# A minibinder against a DUF669 domain-containing protein

An arginine stands out at this binding site. It sits in a loop between a methionine and a phenylalanine, offering both a positive charge and a long aliphatic stem, while neighboring strands present backbone groups and hydrophobic surface. The target is a DUF669 domain-containing protein from Limosilactobacillus vaginalis, and the binder is a 70-residue miniprotein. All structures and binding effects described here are computed, not measured in a laboratory.

Target sequence: MRAENKIKKKEQTILKNSMTQAAHFGAVIIGQGPEGDHLKVTVRYDNNSGLPIRNVYLILLPEDKSLESNERVSDDKIWHMNSVNTDSNNLIYNVKGVTSQNMRFHYYVALIFTDPFGKHWKNDNKGLKEYKTEEYINNLDNLGIERNKEYTGGTPIN

Starting binder sequence: QYYPNFFEADDGEDVVDVTDENGNVVVTVAESDLTPSDYDDDDDDDDDDELYRAYKRLLKKAKRRLKRLQ

Computed backbone of the complex, before any changes:
Amino acid sequence: MRAENKIKKKEQTILKNSMTQAAHFGAVIIGQGPEGDHLKVTVRYDNNSGLPIRNVYLILLPEDKSLESNERVSDDKIWHMNSVNTDSNNLIYNVKGVTSQNMRFHYYVALIFTDPFGKHWKNDNKGLKEYKTEEYINNLDNLGIERNKEYTGGTPIN
Amino acid sequence: QYYPNFFEADDGEDVVDVTDENGNVVVTVAESDLTPSDYDDDDDDDDDDELYRAYKRLLKKAKRRLKRLQ
């Protein structure tokens, strides 16, 4: 990909601020309610890092659960994007597939992603943390997240 | 554009917030805000479950409040 050479050059320029760049990607639920027999969740996510964020998982969790709970997450609560570009407008993403019996839970969006420097991060109800080398793959496996599987339950708004 | 947010408050009461595109709440309707007349309109939907009817009542009132603010 031609963007890889640009990213390498940018890595030297931004290297000393790499931890603050991961903090510039976030997601929040702005709407939640039934649609038919499913829960419709509207998520706003923003990449303000100045560079693409890669391999992003949006994971819908109850407020009392973290990514470290080691409980498998059902596929209808996982959404994946290969890349989230930086742009001037915030992105709004409408996700579906959560059953109506889950309607009353206080959900939040946990994040697993790869920053522009190739570092892996998680952001959940315990805050933003960088994964150690083997911890990333083990956490995906424990959550039941398959790296080559297409998670496409959401629909962009507009 | 506005987004409804249906949830159960800490006291167990159902609530609808109406939020804008930035997540700011512009209208809130709780179950305790409903009057008897708010319950009269939901008997026309024949197969909705109780949770969905609760949501629709709150949403309808929230939409009316939002319209008056505009």
């Amino acid at each position: 990909m031609r963007a890889e050479n640009k990213i390498k050059k940018k890595e030297q320029t931004i290297l000393k601020n790499s931890m603050t760049q991961a903090a510039h990607f976030g997601a929040v639920i702005i709407g939640q309610g039934p649609e038919g027999d499913h829960l419709k969740v509207t998520v706003r996510y923003d990449n303000n890092s100045g560079l693409p964020i890669r391999n992003v998982y949006l994971i819908l969790l109850p407020e009392d659960k973290s990514l470290e709970s080691n409980e498998r997450v059902s596929d209808d609560k996982i959404w994946h994007m290969n890349s989230v570009n930086t742009d001037s407008n915030n992105l709004i993403y409408n996700v579906k597939g959560v059953t109506s019996q889950n309607m009353r839970f206080h959900y939040y969006v946990a994040l697993i992603f790869t920053d522009p420097f190739g570092k892996h991060w998680k952001n959940d109800n315990k805050g933003l943390k960088e994964y150690k080398t083997e911890e990333y793959i083990n956490n995906l496996d424990n959550l039941g997240i398959e790296r080559n599987k297409e998670y496409t339950g959401g629909t962009p708004i507009n | 554009q506005y987004y409804p947010n249906f949830f159960e408050a800490d006291d167990g009461e159902d609530v609808v917030d109406v939020t804008d595109e930035n997540g700011n709440v512009v209208v809130t309707v709780a179950e305790s805000d409903l009057t008897p007349s708010d319950y009269d309109d939901d008997d026309d939907d024949d197969d909705d479950d109780e949770l969905y009817r609760a949501y629709k009542r709150l949403l309808k009132k929230a939409k009316r409040r939002l319209k008056r603010l505009q």

Each mutant is built from the running best, initially the starting design, and compared with it. All replacements are in the binder.

## The binder's strands and the loop near target Ile30

Y3R+D14W is predicted to be harmful. In the starting design, Tyr3 of the binder's first strand rests on target Ile30 and Thr42, and Asp14 of the second strand forms a salt bridge with target Arg104. The mutant puts a charge at the packing site and removes one from the ion pair. Either could matter, but it cannot be placed reliably on the target.

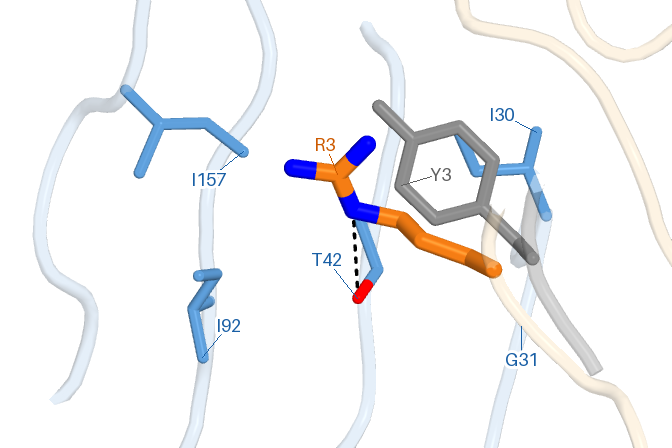
Y3R near target Ile30, Gly31 and Thr42, with the old side chain in gray, the new one in orange and target residues in blue. In every panel, a dashed line is a polar contact in that particular model; a bond that most other predictions lack is treated as absent in the text.

With D20N+E21I, predicted affinity falls. Binder Asp20 only grazes target Ile30, while the backbone of Glu21 hydrogen-bonds to target Arg44. Removing negative charge from this loop may weaken its attraction to the arginine, although the mutant's binding mode is too uncertain to tell.

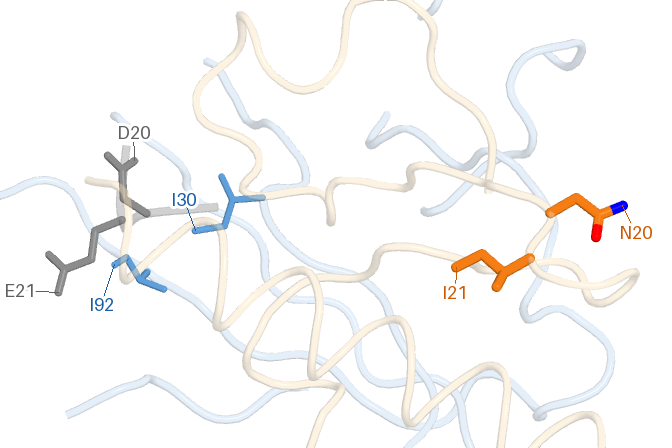
D20N+E21I overlaid on the earlier pose, with target Ile30 and Ile92.

Y3H+N22D is expected to hurt. Histidine offers target Ile30 and Thr42 a smaller, more polar ring than tyrosine. Binder Asn22 hydrogen-bonds to target Arg44, and aspartate might seem a good partner there, yet no dependable complex emerges.

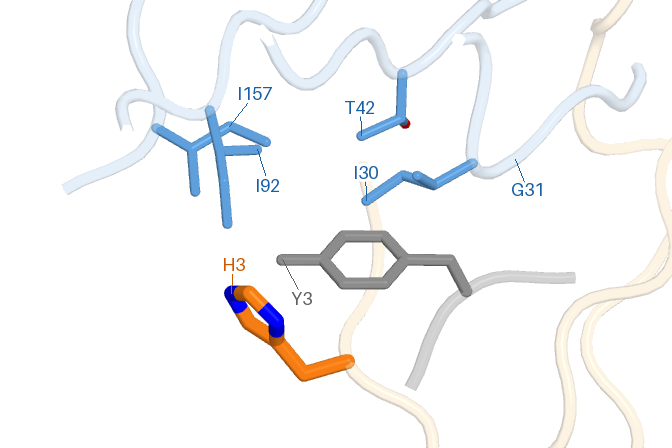
Y3H overlaid on the earlier pose, near target Ile30, Gly31 and Thr42.

F6M+E8F+E21D is computed to be unfavorable. Binder Phe6 pairs backbone to backbone with target Gln32, and the backbones of Glu8 and Glu21 bond to target His106 and Arg44, respectively. Such bonds could in principle survive new side chains, so they do not explain why the mutant lacks a settled position.

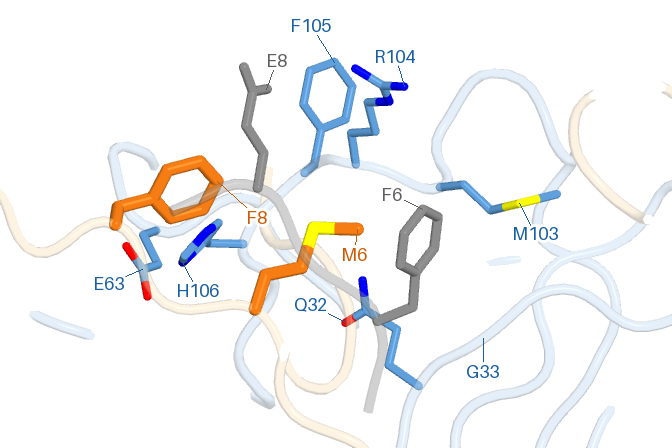
F6M+E8F overlaid on the earlier pose, beside target Gln32, Arg104 and His106.

## The strand pairing and the helix

P4H+Y55I is predicted to destabilize the complex. Binder Pro4 shares a backbone hydrogen bond with target Gln32, and Tyr55 of the helix lies against target Pro34. Proline restricts backbone shape, and aromatic rings pack well on proline, so either loss is a plausible cause. The new arrangement is unresolved.

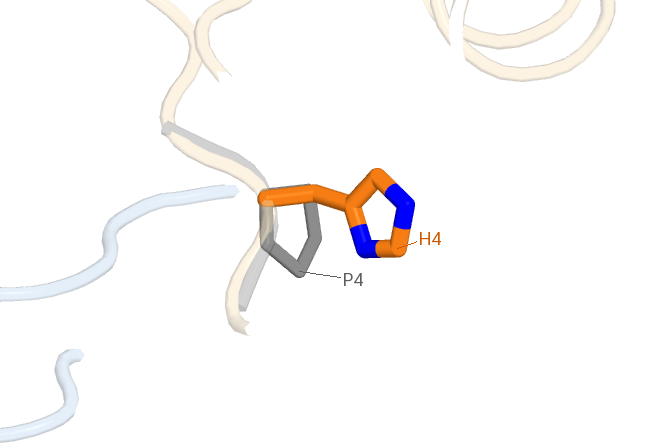
P4H overlaid on the earlier pose, with no target residue close enough to be drawn.

Predicted affinity falls with Y3N+D20L+G23L. Asparagine is probably too small and polar to cover target Ile30 and Thr42 as binder Tyr3 does. The leucines replace loop residues that scarcely reach Ile30, including a glycine that may help the chain turn. No trustworthy placement is found.

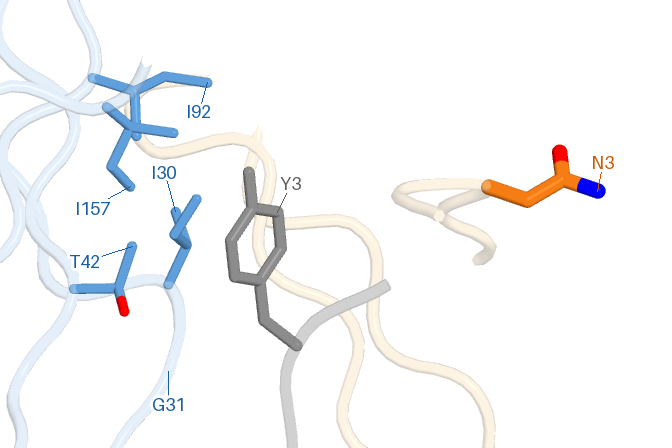
Y3N overlaid on the earlier pose, near target Ile30, Gly31 and Thr42.

E8D+L51I+Y55D is predicted to be harmful. It shortens the binder residue whose backbone bonds to target His106, reshapes the helix leucine that packs on target Met103 and Arg104, and puts a carboxylate in place of the ring on target Pro34. Poorer helix packing is a reasonable guess, though the mutant's contacts cannot be established.

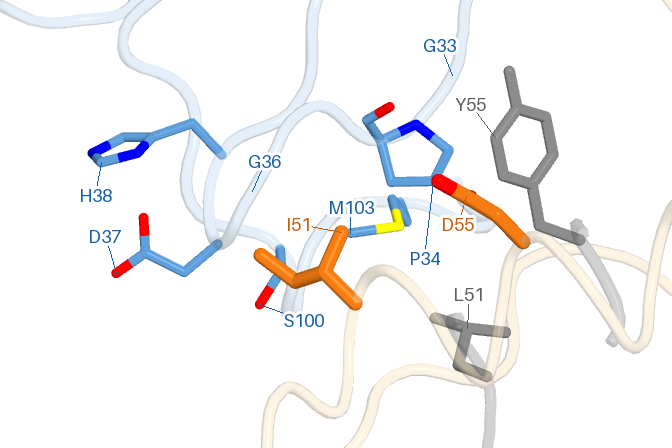
L51I+Y55D overlaid on the earlier pose, near target Pro34, Ser100 and Met103.

## From target Ile29 to His106

N5Q+N22Y is predicted to stabilize the complex greatly. Binder Asn5 packs only on target Gly31, whereas the longer Gln5 extends over Ile29 and Ile30 as well and hydrogen-bonds to the Ile29 backbone. Binder Tyr22 packs against target Arg44, where asparagine made a hydrogen bond. An aromatic face generally suits an arginine side chain.

Elsewhere, binder Phe6 gains packing on target Arg104, and Glu8 pairs with the Arg104 backbone while losing its bond to His106. Binder Asp10 comes close to the like charge of target Glu63. The individual contributions cannot be separated, and both replacements pass into the running best.

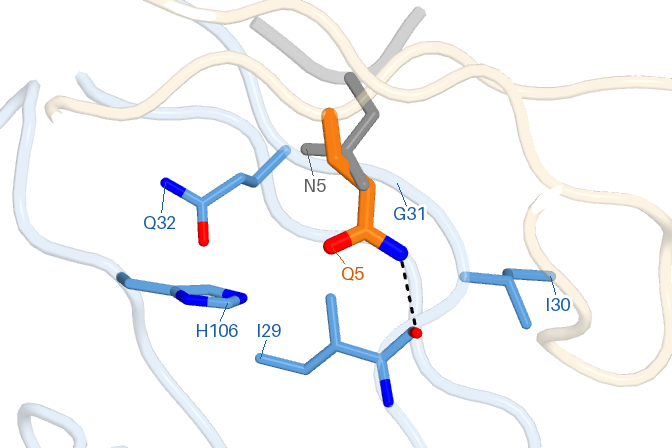
N5Q beside target Ile29, Ile30, Gly31 and Gln32.

F6L+E21A is computed to be strongly unfavorable. Binder Phe6 now both hydrogen-bonds to target Gln32 and packs on Arg104, whereas Glu21 only brushes target Ile30 and Arg44. That makes the lost ring the likelier cause, but the mutant gives no reliable complex in which to check.

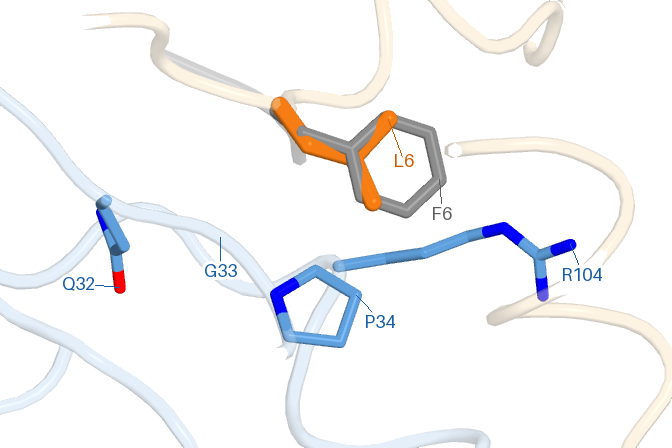
F6L near target Gln32, Pro34 and Arg104.

Y3L+F7Q+D10Y is expected to hurt considerably. It removes the binder's rings from target Ile30 and Thr42 (Tyr3) and from target His106 (Phe7). It also removes the Asp10 charge near target Glu63, but any relief is evidently insufficient, and the binding mode becomes uncertain.

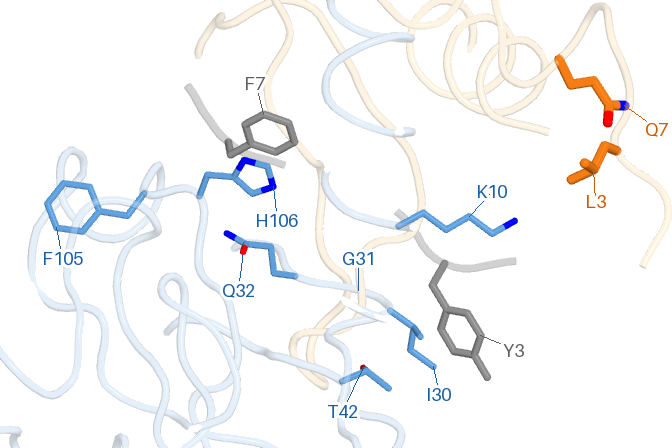
Y3L+F7Q overlaid on the earlier pose, with target Ile30, Thr42 and His106.

With F7L+E8Q, predicted affinity rises. Binder Leu7 still packs on target His106, so that contact does not require a ring. Gln8 keeps the backbone pairing and packing with target Arg104, and its backbone regains the bond to His106. Binder Gln5 adds packing on target Gln32, and Asp10 is no longer close to target Glu63. A better-seated first strand may account for the gain, and this mutant becomes the running best.

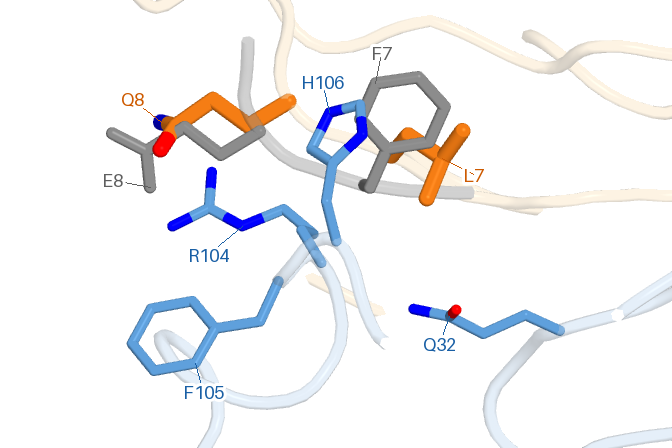
F7L+E8Q beside target Gln32, Arg104, Phe105 and His106.

L7K+E21M+Y55F is computed to be unfavorable. The replaced binder positions keep their contacts: Lys7 with target His106, the Met21 backbone with Arg44, and Phe55 with Pro34. Only the packing of binder Gln5 on target Gln32 disappears. Both charge changes make the binder less negative at an arginine-bearing site, which may contribute, but the contacts offer little explanation.

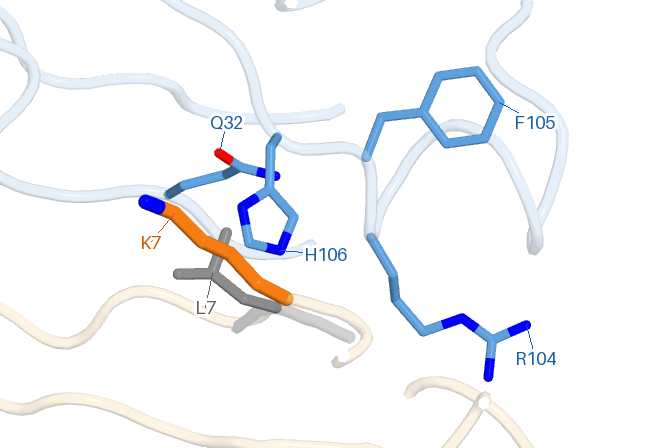
L7K beside target Gln32, Arg104 and His106.

## Around target Pro34 and Arg104

F6T+L51I is predicted to be very harmful. In the running best, binder Phe6 packs on target Pro34 and Arg104, and Leu51 on Ser100, Met103 and Arg104. Threonine is much smaller than phenylalanine, and isoleucine branches closer to the backbone than leucine. Both may fit poorly around the arginine, and the mutant has no well-defined position.

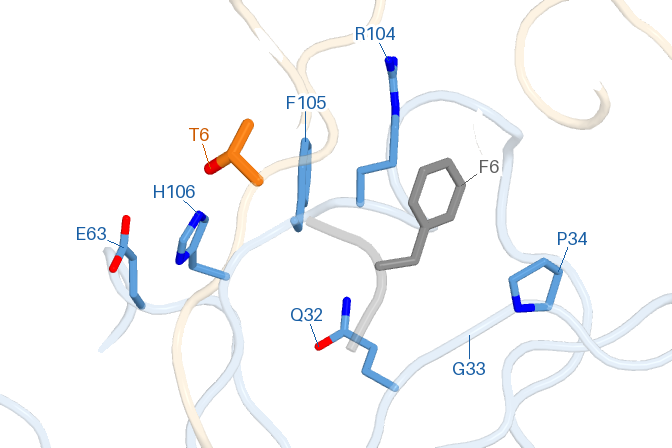
F6T overlaid on the earlier pose, near target Gln32, Pro34 and Arg104.

Q8E+T19N+Y52K is expected to help. Restoring glutamate at binder position 8 keeps the glutamine's contacts and adds a salt bridge with target Arg104. The earlier gain with F7L+E8Q therefore need not reflect a preference for a neutral side chain. In the second strand, Asn19 retains threonine's hydrogen bond to the target Ile30 backbone and adds packing on that residue. In the helix, Lys52 packs on target Pro34 as tyrosine did and also hydrogen-bonds to the Gly36 backbone.

Binder Gln5 loses its bond to target Ile29 and its packing on Ile30, and Phe6 leaves Pro34. The new interactions appear to outweigh these losses, and all three replacements are carried into the running best.

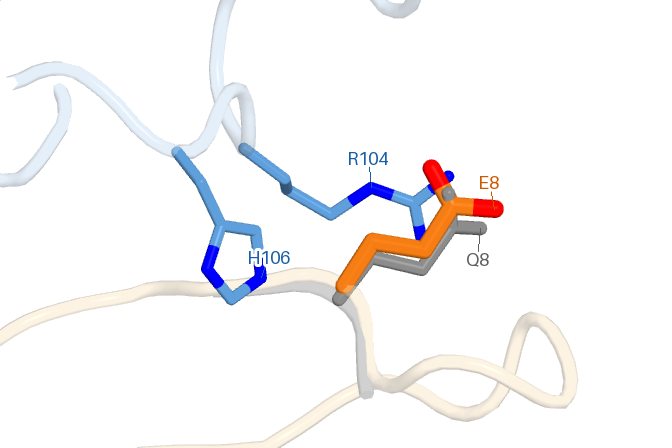
Q8E beside target Arg104 and His106.

Predicted affinity falls sharply with F6T+D14F+L51I. Every replacement alters a neighbor of target Arg104: binder Phe6 and Leu51 pack on it and on Met103, and Asp14 forms a salt bridge with it. A new ring at position 14 apparently cannot compensate, and no credible placement results.

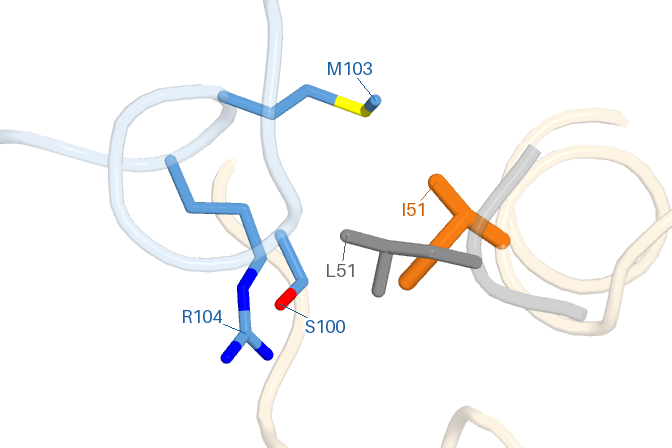
L51I overlaid on the earlier pose, near target Ser100, Met103 and Arg104.

F6T+D11N+D14F is predicted to destabilize the complex severely. The binder shifts on the target. Its Thr6 hydrogen-bonds to target Glu63, giving up the contacts of Phe6 with Gln32, Met103 and Arg104. Phe14 finds no steady partner in place of the salt bridge, and loop position 11 has none before or after. Binder Leu7, Leu51 and Lys52 lose their packing on target His106, Arg104 and Pro34, respectively. This suggests that position 6, position 14 or both help hold the wider interface in place.

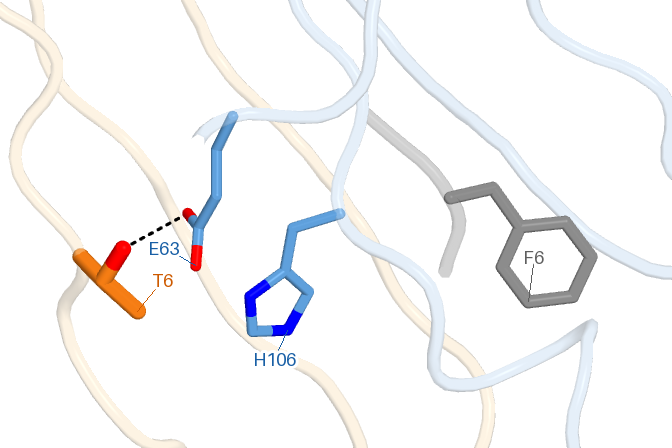
F6T with target Glu63 and His106, the old binder overlaid on the mutant's pose.

F6T+L51I+R65K is computed to be highly unfavorable. Binder Arg65 lies in the helix with no steady target contact, and lysine keeps its charge. The cause more probably lies in the altered packing of positions 6 and 51 on target Met103 and Arg104, though the structure is again uncertain.

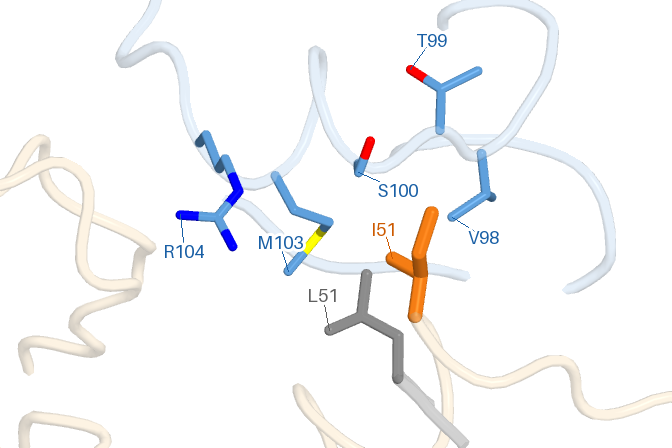
L51I near target Ser100, Met103 and Arg104.

F6T+A9N+D33E is expected to hurt greatly. Binder Leu51 and Asp14 are intact, and neither Ala9 nor Asp33 makes a steady target contact, yet the mutant cannot be positioned with confidence. This points most directly to the loss of the Phe6 ring, although indirect effects of the other replacements remain possible.

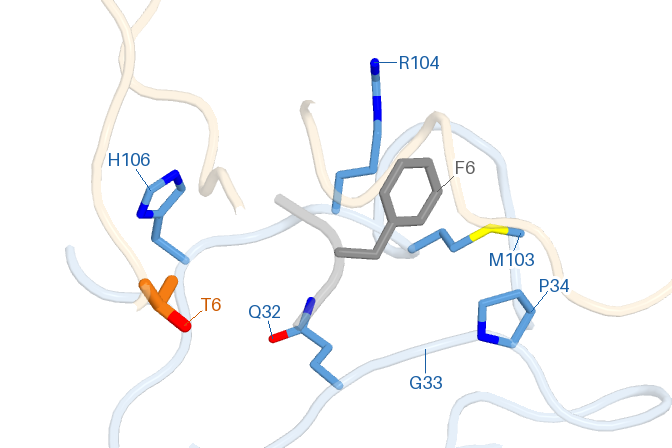
F6T overlaid on the earlier pose, near target Gln32, Met103 and Arg104.

## The whole interface

The best design overall is the mutant obtained with Q8E+T19N+Y52K. It differs from the start by N5Q+F7L+T19N+N22Y+Y52K, with position 8 back at glutamate. Its predicted affinity is much higher than the starting design's, and its interface is modelled with confidence.

Final binder sequence: QYYPQFLEADDGEDVVDVNDEYGNVVVTVAESDLTPSDYDDDDDDDDDDELKRAYKRLLKKAKRRLKRLQ

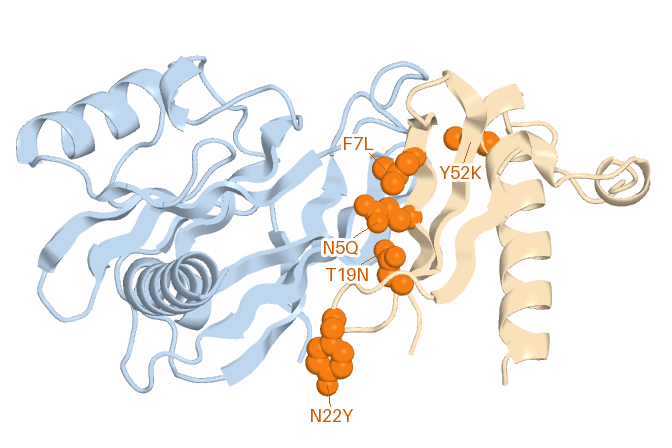
The final complex, with the target in pale blue, the binder in pale orange and side chains that differ from the start as orange spheres.

The predictions favor a binder strand that pairs with the backbone of target Gln32 through positions 4 and 6, and with that of Arg104 through position 8. Around Arg104, they favor hydrophobic packing from binder Phe6 and Leu51, together with carboxylates at positions 8 and 14. The evidence is strongest for a ring at position 6, since every mutant lacking it is predicted to be harmful, although it is never replaced alone.

Further out, the favored binder has tyrosines at position 3 on target Ile30 and Thr42, at 22 on Arg44 and at 55 on Pro34. Leucine suffices at position 7 against target His106. Binder Gln5 covers target Gly31, while the polar ends of Asn19 and Lys52 suit the backbone at target Ile30 and Gly36.

The predictions argue against shrinking the side chain at binder position 3 or 6, putting isoleucine at 51, and removing the negative charge at 14. Each of these cautions is an inference from combined replacements.